# Antibody loops on a strand and helix of ribosome hibernation promoting factor

The target was a ribosome hibernation promoting factor from Verrucomicrobiota, one of a family of proteins that help bacteria keep idle ribosomes inactive. The site comprised its N-terminal strand, the loop and helix that follow, and part of a neighboring strand.

Target sequence: MKFILTTHNVTLTDAIEQHVLMRIEKLENIDRWLIDARVCLEKDHTGKSPEKSFKCSIRLGIRGRDLYAEDREADLYAAVDVAVKKIEQQLRQKHSRAKAKKKTVAARLKERVRTERG

Starting antibody Fv: VH: EVQLVESGGGLVQPGGSLRLSCAASGFTGDIFVTNWVRQAPGKGLEWVGEIEYRSGSYTTHYAESVKGRFTISRDDSKNSLYLQMNSLKTEDTAVYYCARTLNPRFTIEGDATNEAPWGQGTTVTVSS VL: DIVMTQTPLSLSVTPGQPASISCKSSQSLVDSYGITYLNWVLQKPGQSPQRLIYEVSKRDSGVPDRFSGSGSGTDFTLKISRVEAEDVGVYYCMQSLSPLTFGQGTKLEIK

The predicted pose of the binder on its target:
Amino acid sequence: MKFILTTHNVTLTDAIEQHVLMRIEKLENIDRWLIDARVCLEKDHTGKSPEKSFKCSIRLGIRGRDLYAEDREADLYAAVDVAVKKIEQQLRQKHSRAKAKKKTVAARLKERVRTERG
Amino acid sequence: EVQLVESGGGLVQPGGSLRLSCAASGFTGDIFVTNWVRQAPGKGLEWVGEIEYRSGSYTTHYAESVKGRFTISRDDSKNSLYLQMNSLKTEDTAVYYCARTLNPRFTIEGDATNEAPWGQGTTVTVSS
Amino acid sequence: DIVMTQTPLSLSVTPGQPASISCKSSQSLVDSYGITYLNWVLQKPGQSPQRLIYEVSKRDSGVPDRFSGSGSGTDFTLKISRVEAEDVGVYYCMQSLSPLTFGQGTKLEIK
Repeated sequence: MKFILTTHNVTLTDAIEQHVLMRIEKLENIDRWLIDARVCLEKDHTGKSPEKSFKCSIRLGIRGRDLYAEDREADLYAAVDVAVKKIEQQLRQKHSRAKAKKKTVAARLKERVRTERG
Repeated sequence: EVQLVESGGGLVQPGGSLRLSCAASGFTGDIFVTNWVRQAPGKGLEWVGEIEYRSGSYTTHYAESVKGRFTISRDDSKNSLYLQMNSLKTEDTAVYYCARTLNPRFTIEGDATNEAPWGQGTTVTVSS
Repeated sequence: DIVMTQTPLSLSVTPGQPASISCKSSQSLVDSYGITYLNWVLQKPGQSPQRLIYEVSKRDSGVPDRFSGSGSGTDFTLKISRVEAEDVGVYYCMQSLSPLTFGQGTKLEIK
């Protein structure tokens, strides 16, 4: 999945890029039907909340409606990790609901999946 | 303003060695400078090799014409890319450019830049 | 290696007239996410290369809107709607799906 990485007052380094990329790959491993993602990294220069000066927001495109999460921390990497964890939790909840519904359909579809590669 | 500056070119005899440097400046942080590309006199552009930062380590790839003779390395503390050229041949005569290619997994927006700058080039002449 | 083939290799244009350069790749430049890794690069006389267009049709910052890219899969076109004197140079198509490869270049001259 290709995604959009947006920055505001954040210096984008190889380490930050790799950190974000690894988290997006983790989400892709959970759900292969992801459509797109938007990740926004922001540093607040106002000084009003120094313990919350870094923000990460994630909009994850899936079938149906988008998932959204954000988090603010004193550290950018922490903001990314927590925002991704929030998205991951929402994604796993959707899988649990779909899994319960899917039990009745799965037997019919298993035969088709085996023959697609042959 | 993002700039890449190559250096270390010169005149060298066949079988000799030369080390090229590419320094990045004007970035608001570390830059991933990834490729060496060369241009022989009167000819087109030819890719030489790349270095990629992936999962905490560097991986390099080279054109077949230079494999085993050229080595790409990087010094993140100096924001610099290097090309060590050994066993030089007359056909290695070219202007050498460093160039940034962006990670294909994402599009960059906002204050960060999708810039893919090329340096000004450094000339390597291999002649007896 | 992905082979990039440009036509024409040389183009002479009257100022104010359009120009068109074709590029063909030996295989699809589309990845599994539907992104096409076709770029156009200009090298003006005495200068280093500069990227004009990425992802087929996206112009880099500062590139005039008279430059447009189009195409899909393996067939791509760069168009200049009204050629100006500063447009002279050698135009390369370049793929970035795999280790970079370049077309032979198209030299654009003013009549």

None of these binders was made or assayed, so all structures and outcomes are computed predictions. Each design was compared with the parent sequence, the best one up to that point. Numbering is sequential along each chain, with no antibody scheme applied. Binder residues are labeled heavy-chain or light-chain, and unlabeled residues belong to the target.

## The loops around the N-terminal strand

In the starting model, CDR-H3 paired with the target's strand through backbone hydrogen bonds to Phe3, Leu5 and Thr7. The first design combined heavy-chain P104A and R105Y with light-chain Y33K. Heavy-chain Arg105 had bonded to the backbones of Met1 and Phe3, rested on Leu21 and formed salt bridges with Glu25 and Glu28. Heavy-chain Pro104 had grazed Lys2, while light-chain Tyr33 had brushed Met1, Lys2 and Glu28. The design ranked lower and could not be placed reliably. Losing the arginine's charge may have contributed.

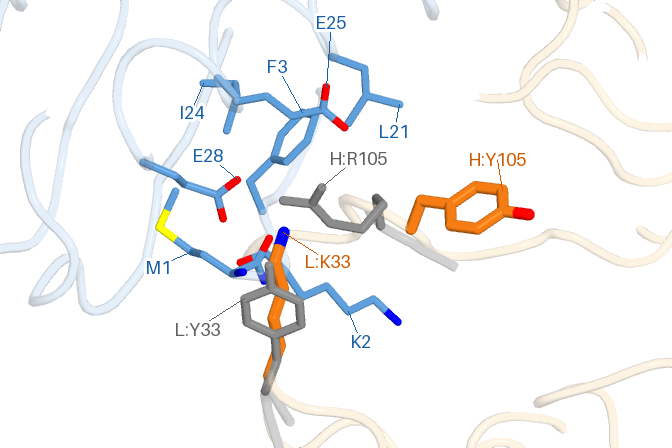
Heavy-chain R105Y and light-chain Y33K are overlaid on the parent pose near Lys2, Glu25 and Glu28, with old side chains gray, new ones orange and target residues blue. Here and below, any dashes link polar atoms that lie close in one sampled model; only those that persist from model to model count as bonds in the text.

Heavy-chain I108M was paired with light-chain Y33D, replacing an isoleucine that lay against Leu12 and the same peripheral tyrosine. This design also ranked lower. Its position on the target was uncertain, leaving no contacts to explain the result.

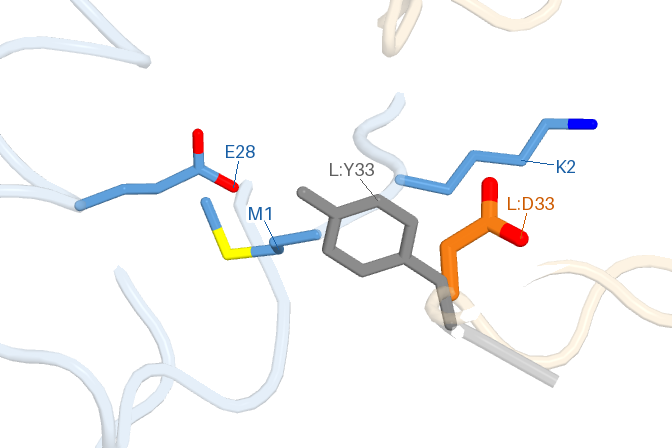
Light-chain Y33D is overlaid on the parent pose beside Met1, Lys2 and Glu28.

Heavy-chain R54G removed a CDR-H2 side chain that only skimmed Gln18. The result ranked lower, with no dependable model of the complex. So faint a contact explains little, although glycine may have loosened the loop.

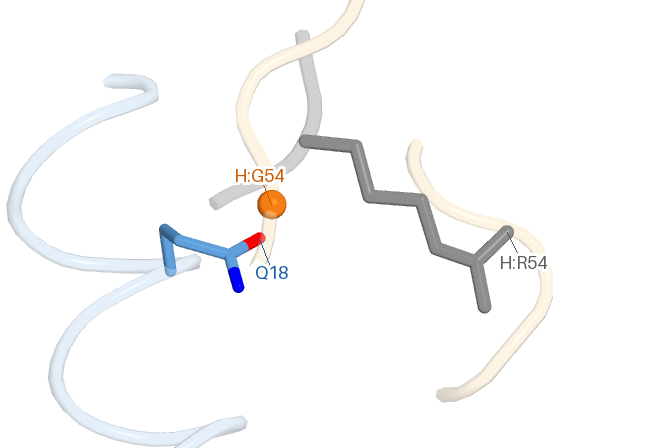
Heavy-chain R54G is shown near Gln18.

Next came heavy-chain R100S with light-chain Y33A and E55D. Like the tyrosine, heavy-chain Arg100 had made only marginal contact, in its case with Glu17, whereas light-chain Glu55 had formed a salt bridge with Lys2. Ranking lower, the design lacked a trustworthy pose. The shorter aspartate may have reached the lysine less easily.

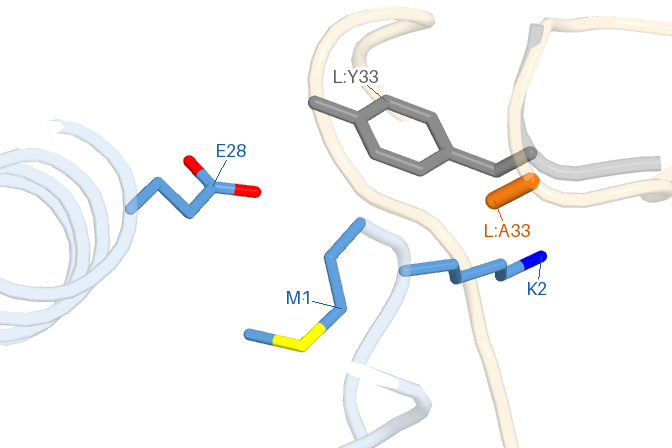
Light-chain Y33A is superimposed on the parent pose near Met1, Lys2 and Glu28.

Heavy-chain R105G and D111E accompanied light-chain I35F. Besides the salt-bridging arginine, these replaced heavy-chain Asp111, which bonded to the backbones of Thr7 and Asn9 and leaned on His8, and light-chain Ile35, which grazed Lys2. The combination ranked lower, its placement unresolved. Altering both ends of the paired segment plausibly unsettled it.

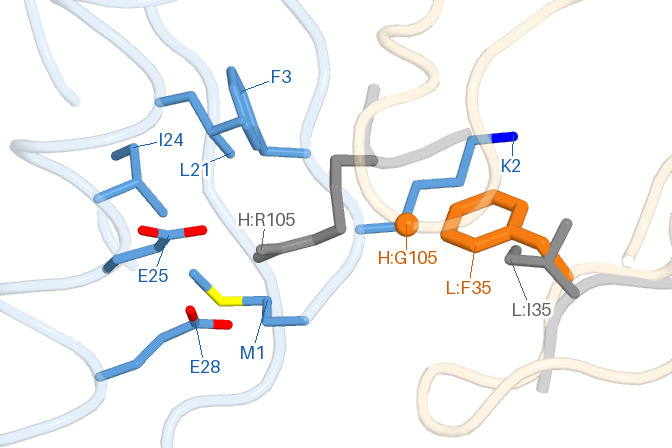
Heavy-chain R105G and light-chain I35F are overlaid on the parent pose near Lys2, Phe3, Glu25 and Glu28.

## Along the paired segment of CDR-H3

Still on the starting sequence, heavy-chain T107V and E109R were combined with light-chain Y33N, at the lightly engaged tyrosine. Heavy-chain Thr107 had paired with Phe3 and Leu5. Heavy-chain Glu109 had paired with Leu5 and Thr7, touched Ile4 and Thr6, and formed a salt bridge with Arg38. This design ranked far higher and became the parent sequence.

The backbone pairing survived. The valine added contact with Ile4, the arginine lay against Thr6, and the asparagine met Lys2. The pose shifted, giving CDR-H1 hydrogen bonds to Asp14 and Glu17, while heavy-chain Arg105 left Leu21, Glu25 and Glu28. Valine favors strands and offers a nonpolar partner for Ile4, which may have helped, but no substitution was isolated. Notably, the gain came despite lost salt bridges.

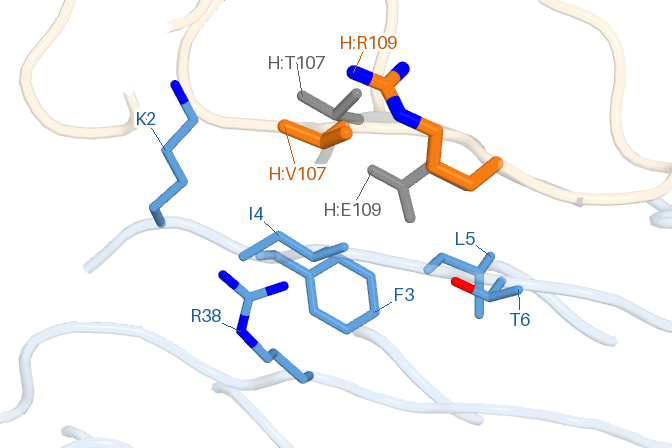
Heavy-chain E109R and T107V are shown with Phe3, Ile4, Leu5, Thr6 and Arg38.

Heavy-chain D111F replaced the aspartate that contacted Thr7 and His8 and bonded to the Asn9 backbone. It ranked far lower, and no reliable complex emerged. A bulky ring unable to form such hydrogen bonds probably suited this polar spot poorly.

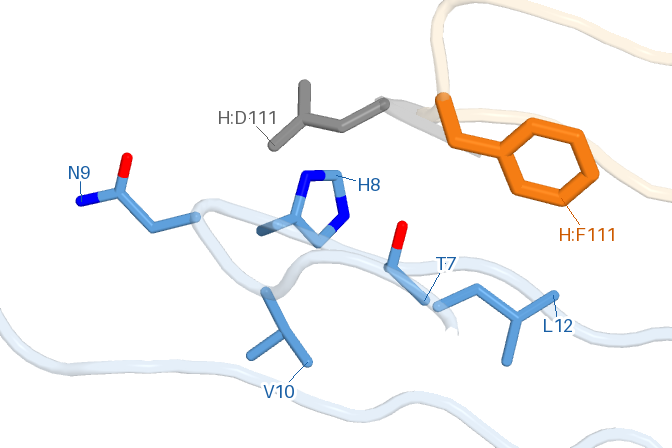
Heavy-chain D111F is shown beside Thr7, His8 and Asn9.

Heavy-chain P104E changed a proline whose backbone now bonded to Lys2. The design ranked far lower. The glutamate found no lasting partner and the pose moved, losing hydrogen bonds to Asp14, Glu17 and Glu25, although heavy-chain Arg105 regained Glu28. Proline's rigidity may have helped orient the whole binder.

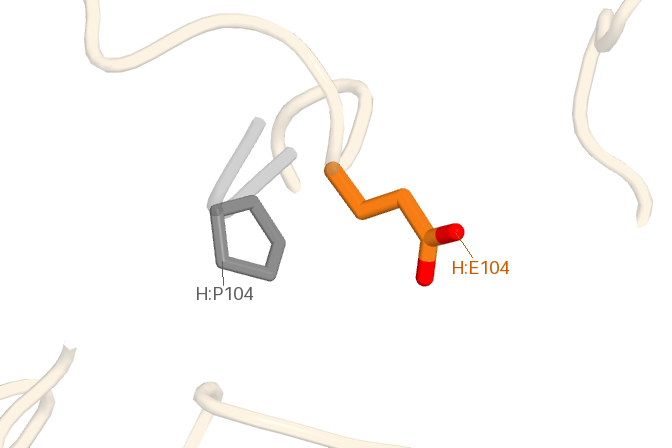
Heavy-chain P104E is shown with the old binder overlaid on the new pose.

Heavy-chain R54Q and V107Y came with light-chain N33E. The arginine had no steady contact, the valine paired with the strand and touched Ile4, and the asparagine rested on Lys2. This set ranked far lower and gave no convincing pose. Tyrosine may have been too large beside Ile4, though its effect could not be separated.

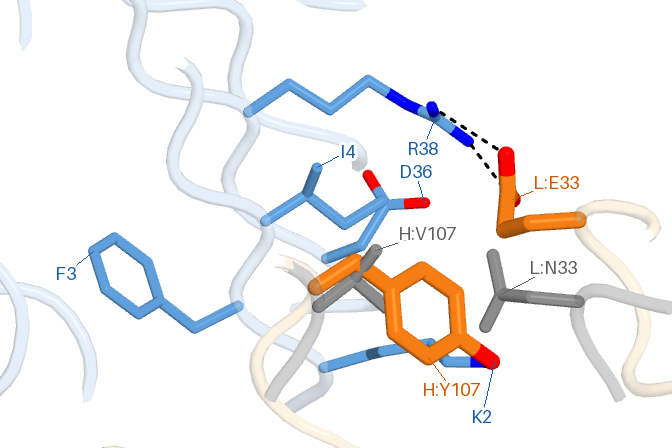
Heavy-chain V107Y and light-chain N33E appear near Lys2, Ile4, Asp36 and Arg38.

## The helix and the two faces of the strand

Heavy-chain T28H and I108L were introduced together. The threonine had bonded to Asp14 through both backbone and side chain, and the isoleucine had scarcely reached Leu5. The pair ranked higher and was carried forward. Histidine kept only the backbone bond, while leucine settled against Leu5. Branching farther from the backbone may have improved the nonpolar fit, although the histidine could also have contributed.

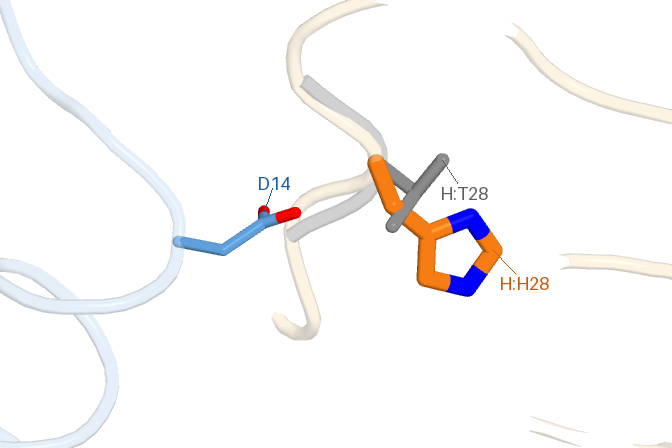
Heavy-chain T28H is shown beside Asp14.

Light-chain N33Y restored the starting tyrosine in place of an asparagine that touched only Lys2. It ranked higher, giving a new parent sequence. The ring lay against Lys2, Ile4 and Asp36, and the residue hydrogen-bonded to Asp36. Its length and hydroxyl probably let it reach the neighboring strand. A residue that had been marginal in the starting pose thus became useful in the shifted one.

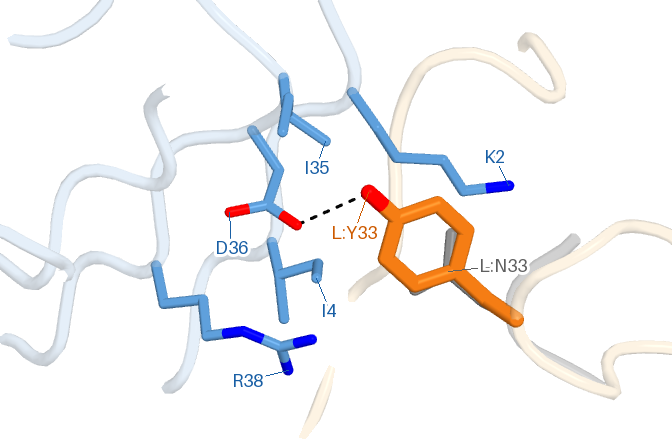
Light-chain N33Y is shown among Lys2, Ile4 and Asp36.

Heavy-chain L108I and R109I altered the side chains lying on Leu5 and Thr6, respectively. The design ranked far lower. Backbone pairing and the Thr6 contact persisted, but heavy-chain Ile108 only brushed Leu5 and Leu12, and heavy-chain Ala112 no longer rested on Thr7. Looser packing was a plausible cause, apparently not offset by a new bond from heavy-chain Arg105 to Met1.

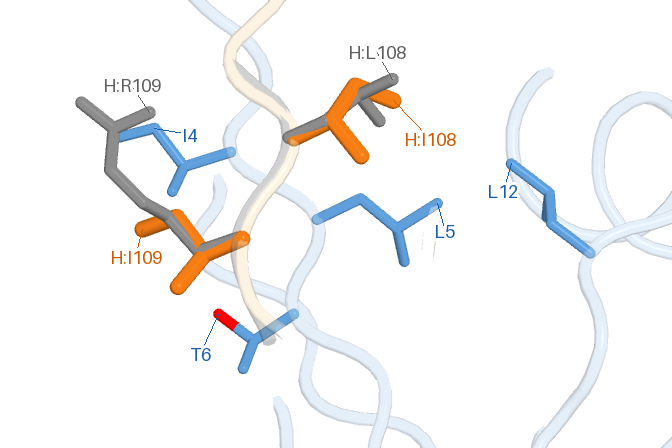
Heavy-chain L108I and R109I appear with Ile4, Leu5, Thr6 and Leu12.

Heavy-chain F27Y, I31H and R109T followed. The phenylalanine had covered Leu12, Thr13, Asp14 and Glu17, the isoleucine had contacted Glu17, and the arginine had lain on Thr6. Together they ranked far lower. Tyrosine and histidine each added a hydrogen bond to Glu17, and threonine made one to Thr6. However, heavy-chain Ala112 lost Thr7 and light-chain Tyr37 lost Lys2. These losses along the strand may have outweighed the new contacts.

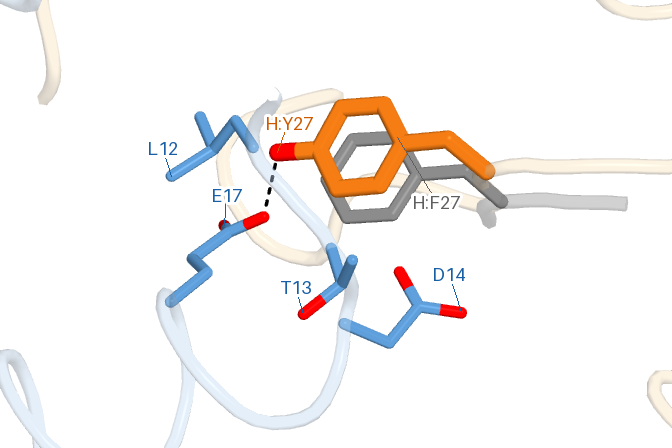
Heavy-chain F27Y is shown with Leu12, Thr13, Asp14 and Glu17.

Heavy-chain F106V shrank a side chain that spanned Phe3 on the strand and Leu21 on the helix. It ranked lower. Valine reached only Phe3, and CDR-H1 lost backbone bonds to Glu17, although heavy-chain Arg105 gained a salt bridge with Glu25. The larger ring probably helped seat the binder against strand and helix at once.

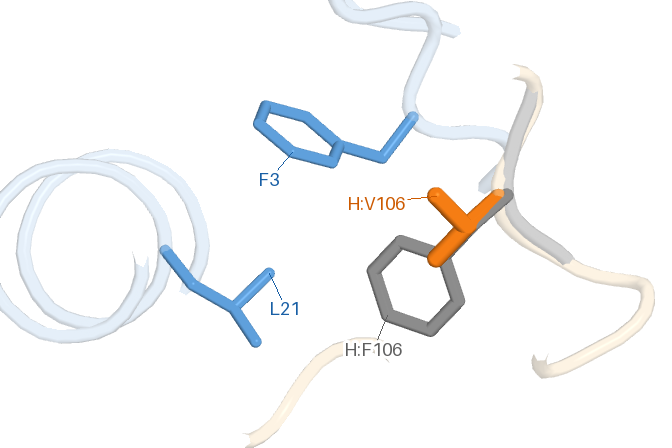
Heavy-chain F106V is shown with Phe3 and Leu21.

Heavy-chain F27T, R109F and G110Q replaced the ring at the start of the helix, the arginine on Thr6, and a glycine that skimmed Thr6, Thr7 and His8. The result ranked far lower. Threonine contacted only Asp14, and glutamine hardly met Thr7. The new phenylalanine touched Ile4 and Thr6, but both it and heavy-chain Asp111 lost backbone pairing with Thr7, suggesting that this end of the segment had frayed.

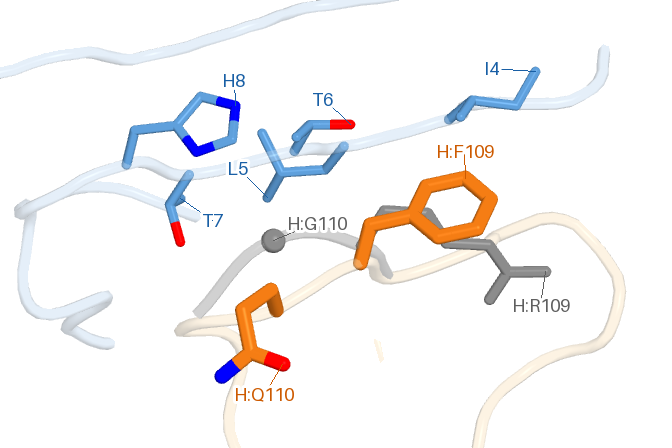
Heavy-chain R109F and G110Q appear along the target strand from Ile4 to His8.

Heavy-chain F27N and I31M changed the same broadly packed ring and the isoleucine on Glu17. This design ranked about level with the parent sequence, which was retained. Asparagine contacted only Asp14, and heavy-chain His28 and Gly29 lost their bonds to that residue. Methionine kept Glu17 and also reached Phe3. Either the gains and losses balanced, or the ring mattered less than its contacts suggested.

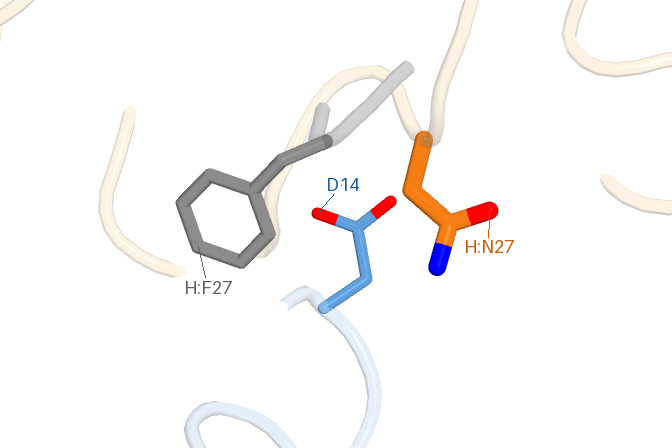
Heavy-chain F27N is shown near Asp14, with the old binder overlaid on the new pose.

Heavy-chain R105Y and D111Y replaced an arginine now paired only with the Phe3 backbone and the aspartate contacting Thr7, His8 and Asn9. The design ranked far lower. Both tyrosines preserved backbone pairing, and heavy-chain Tyr105 added contact with Lys2, but the aspartate's side-chain bonds to Thr7 and Asn9 disappeared. That loss was the likelier cause, given the earlier result for heavy-chain D111F alone.

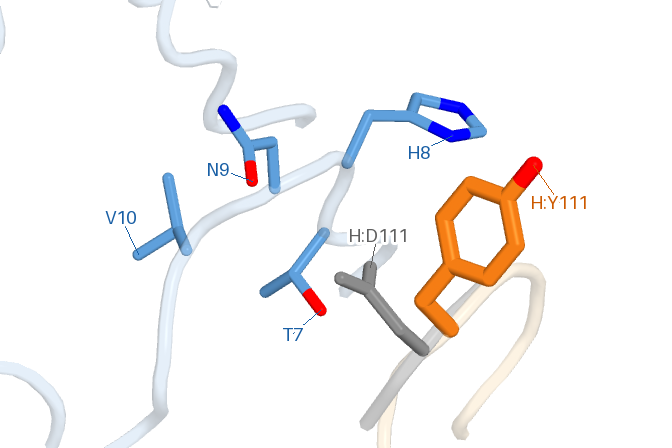
Heavy-chain D111Y is shown with Thr7, His8, Asn9 and Val10.

## The whole interface

The best design was the one produced by light-chain N33Y. It differed from the start by heavy-chain T28H, T107V, I108L and E109R, ranked far higher, and had a confidently predicted interface.

Its sequence: VH: EVQLVESGGGLVQPGGSLRLSCAASGFHGDIFVTNWVRQAPGKGLEWVGEIEYRSGSYTTHYAESVKGRFTISRDDSKNSLYLQMNSLKTEDTAVYYCARTLNPRFVLRGDATNEAPWGQGTTVTVSS VL: DIVMTQTPLSLSVTPGQPASISCKSSQSLVDSYGITYLNWVLQKPGQSPQRLIYEVSKRDSGVPDRFSGSGSGTDFTLKISRVEAEDVGVYYCMQSLSPLTFGQGTKLEIK

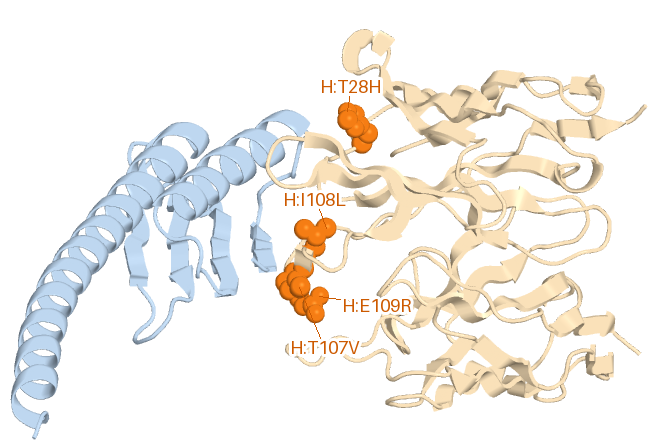
The final complex is shown with the target pale blue, the binder pale orange and side chains that differ from the start as orange spheres.

The predictions favored a CDR-H3 whose backbone paired with Phe3, Leu5 and Thr7. Single substitutions supported a rigid heavy-chain Pro104, a large nonpolar heavy-chain Phe106 across Phe3 and Leu21, a small hydrogen-bonding heavy-chain Asp111, and light-chain Tyr33 reaching Asp36. Evidence for heavy-chain Val107 on Ile4, Leu108 on Leu5 and Arg109 on Thr6 came only from combinations, though every design that replaced this arginine ranked far lower. CDR-H1 held Asp14 and Glu17 largely through its backbone and tolerated some side-chain change.

The predictions disfavored aromatic rings at heavy-chain position 111, a smaller side chain at 106 and glutamate at 104. Extra salt bridges or hydrogen bonds elsewhere did not rescue designs that lost their close fit along the strand.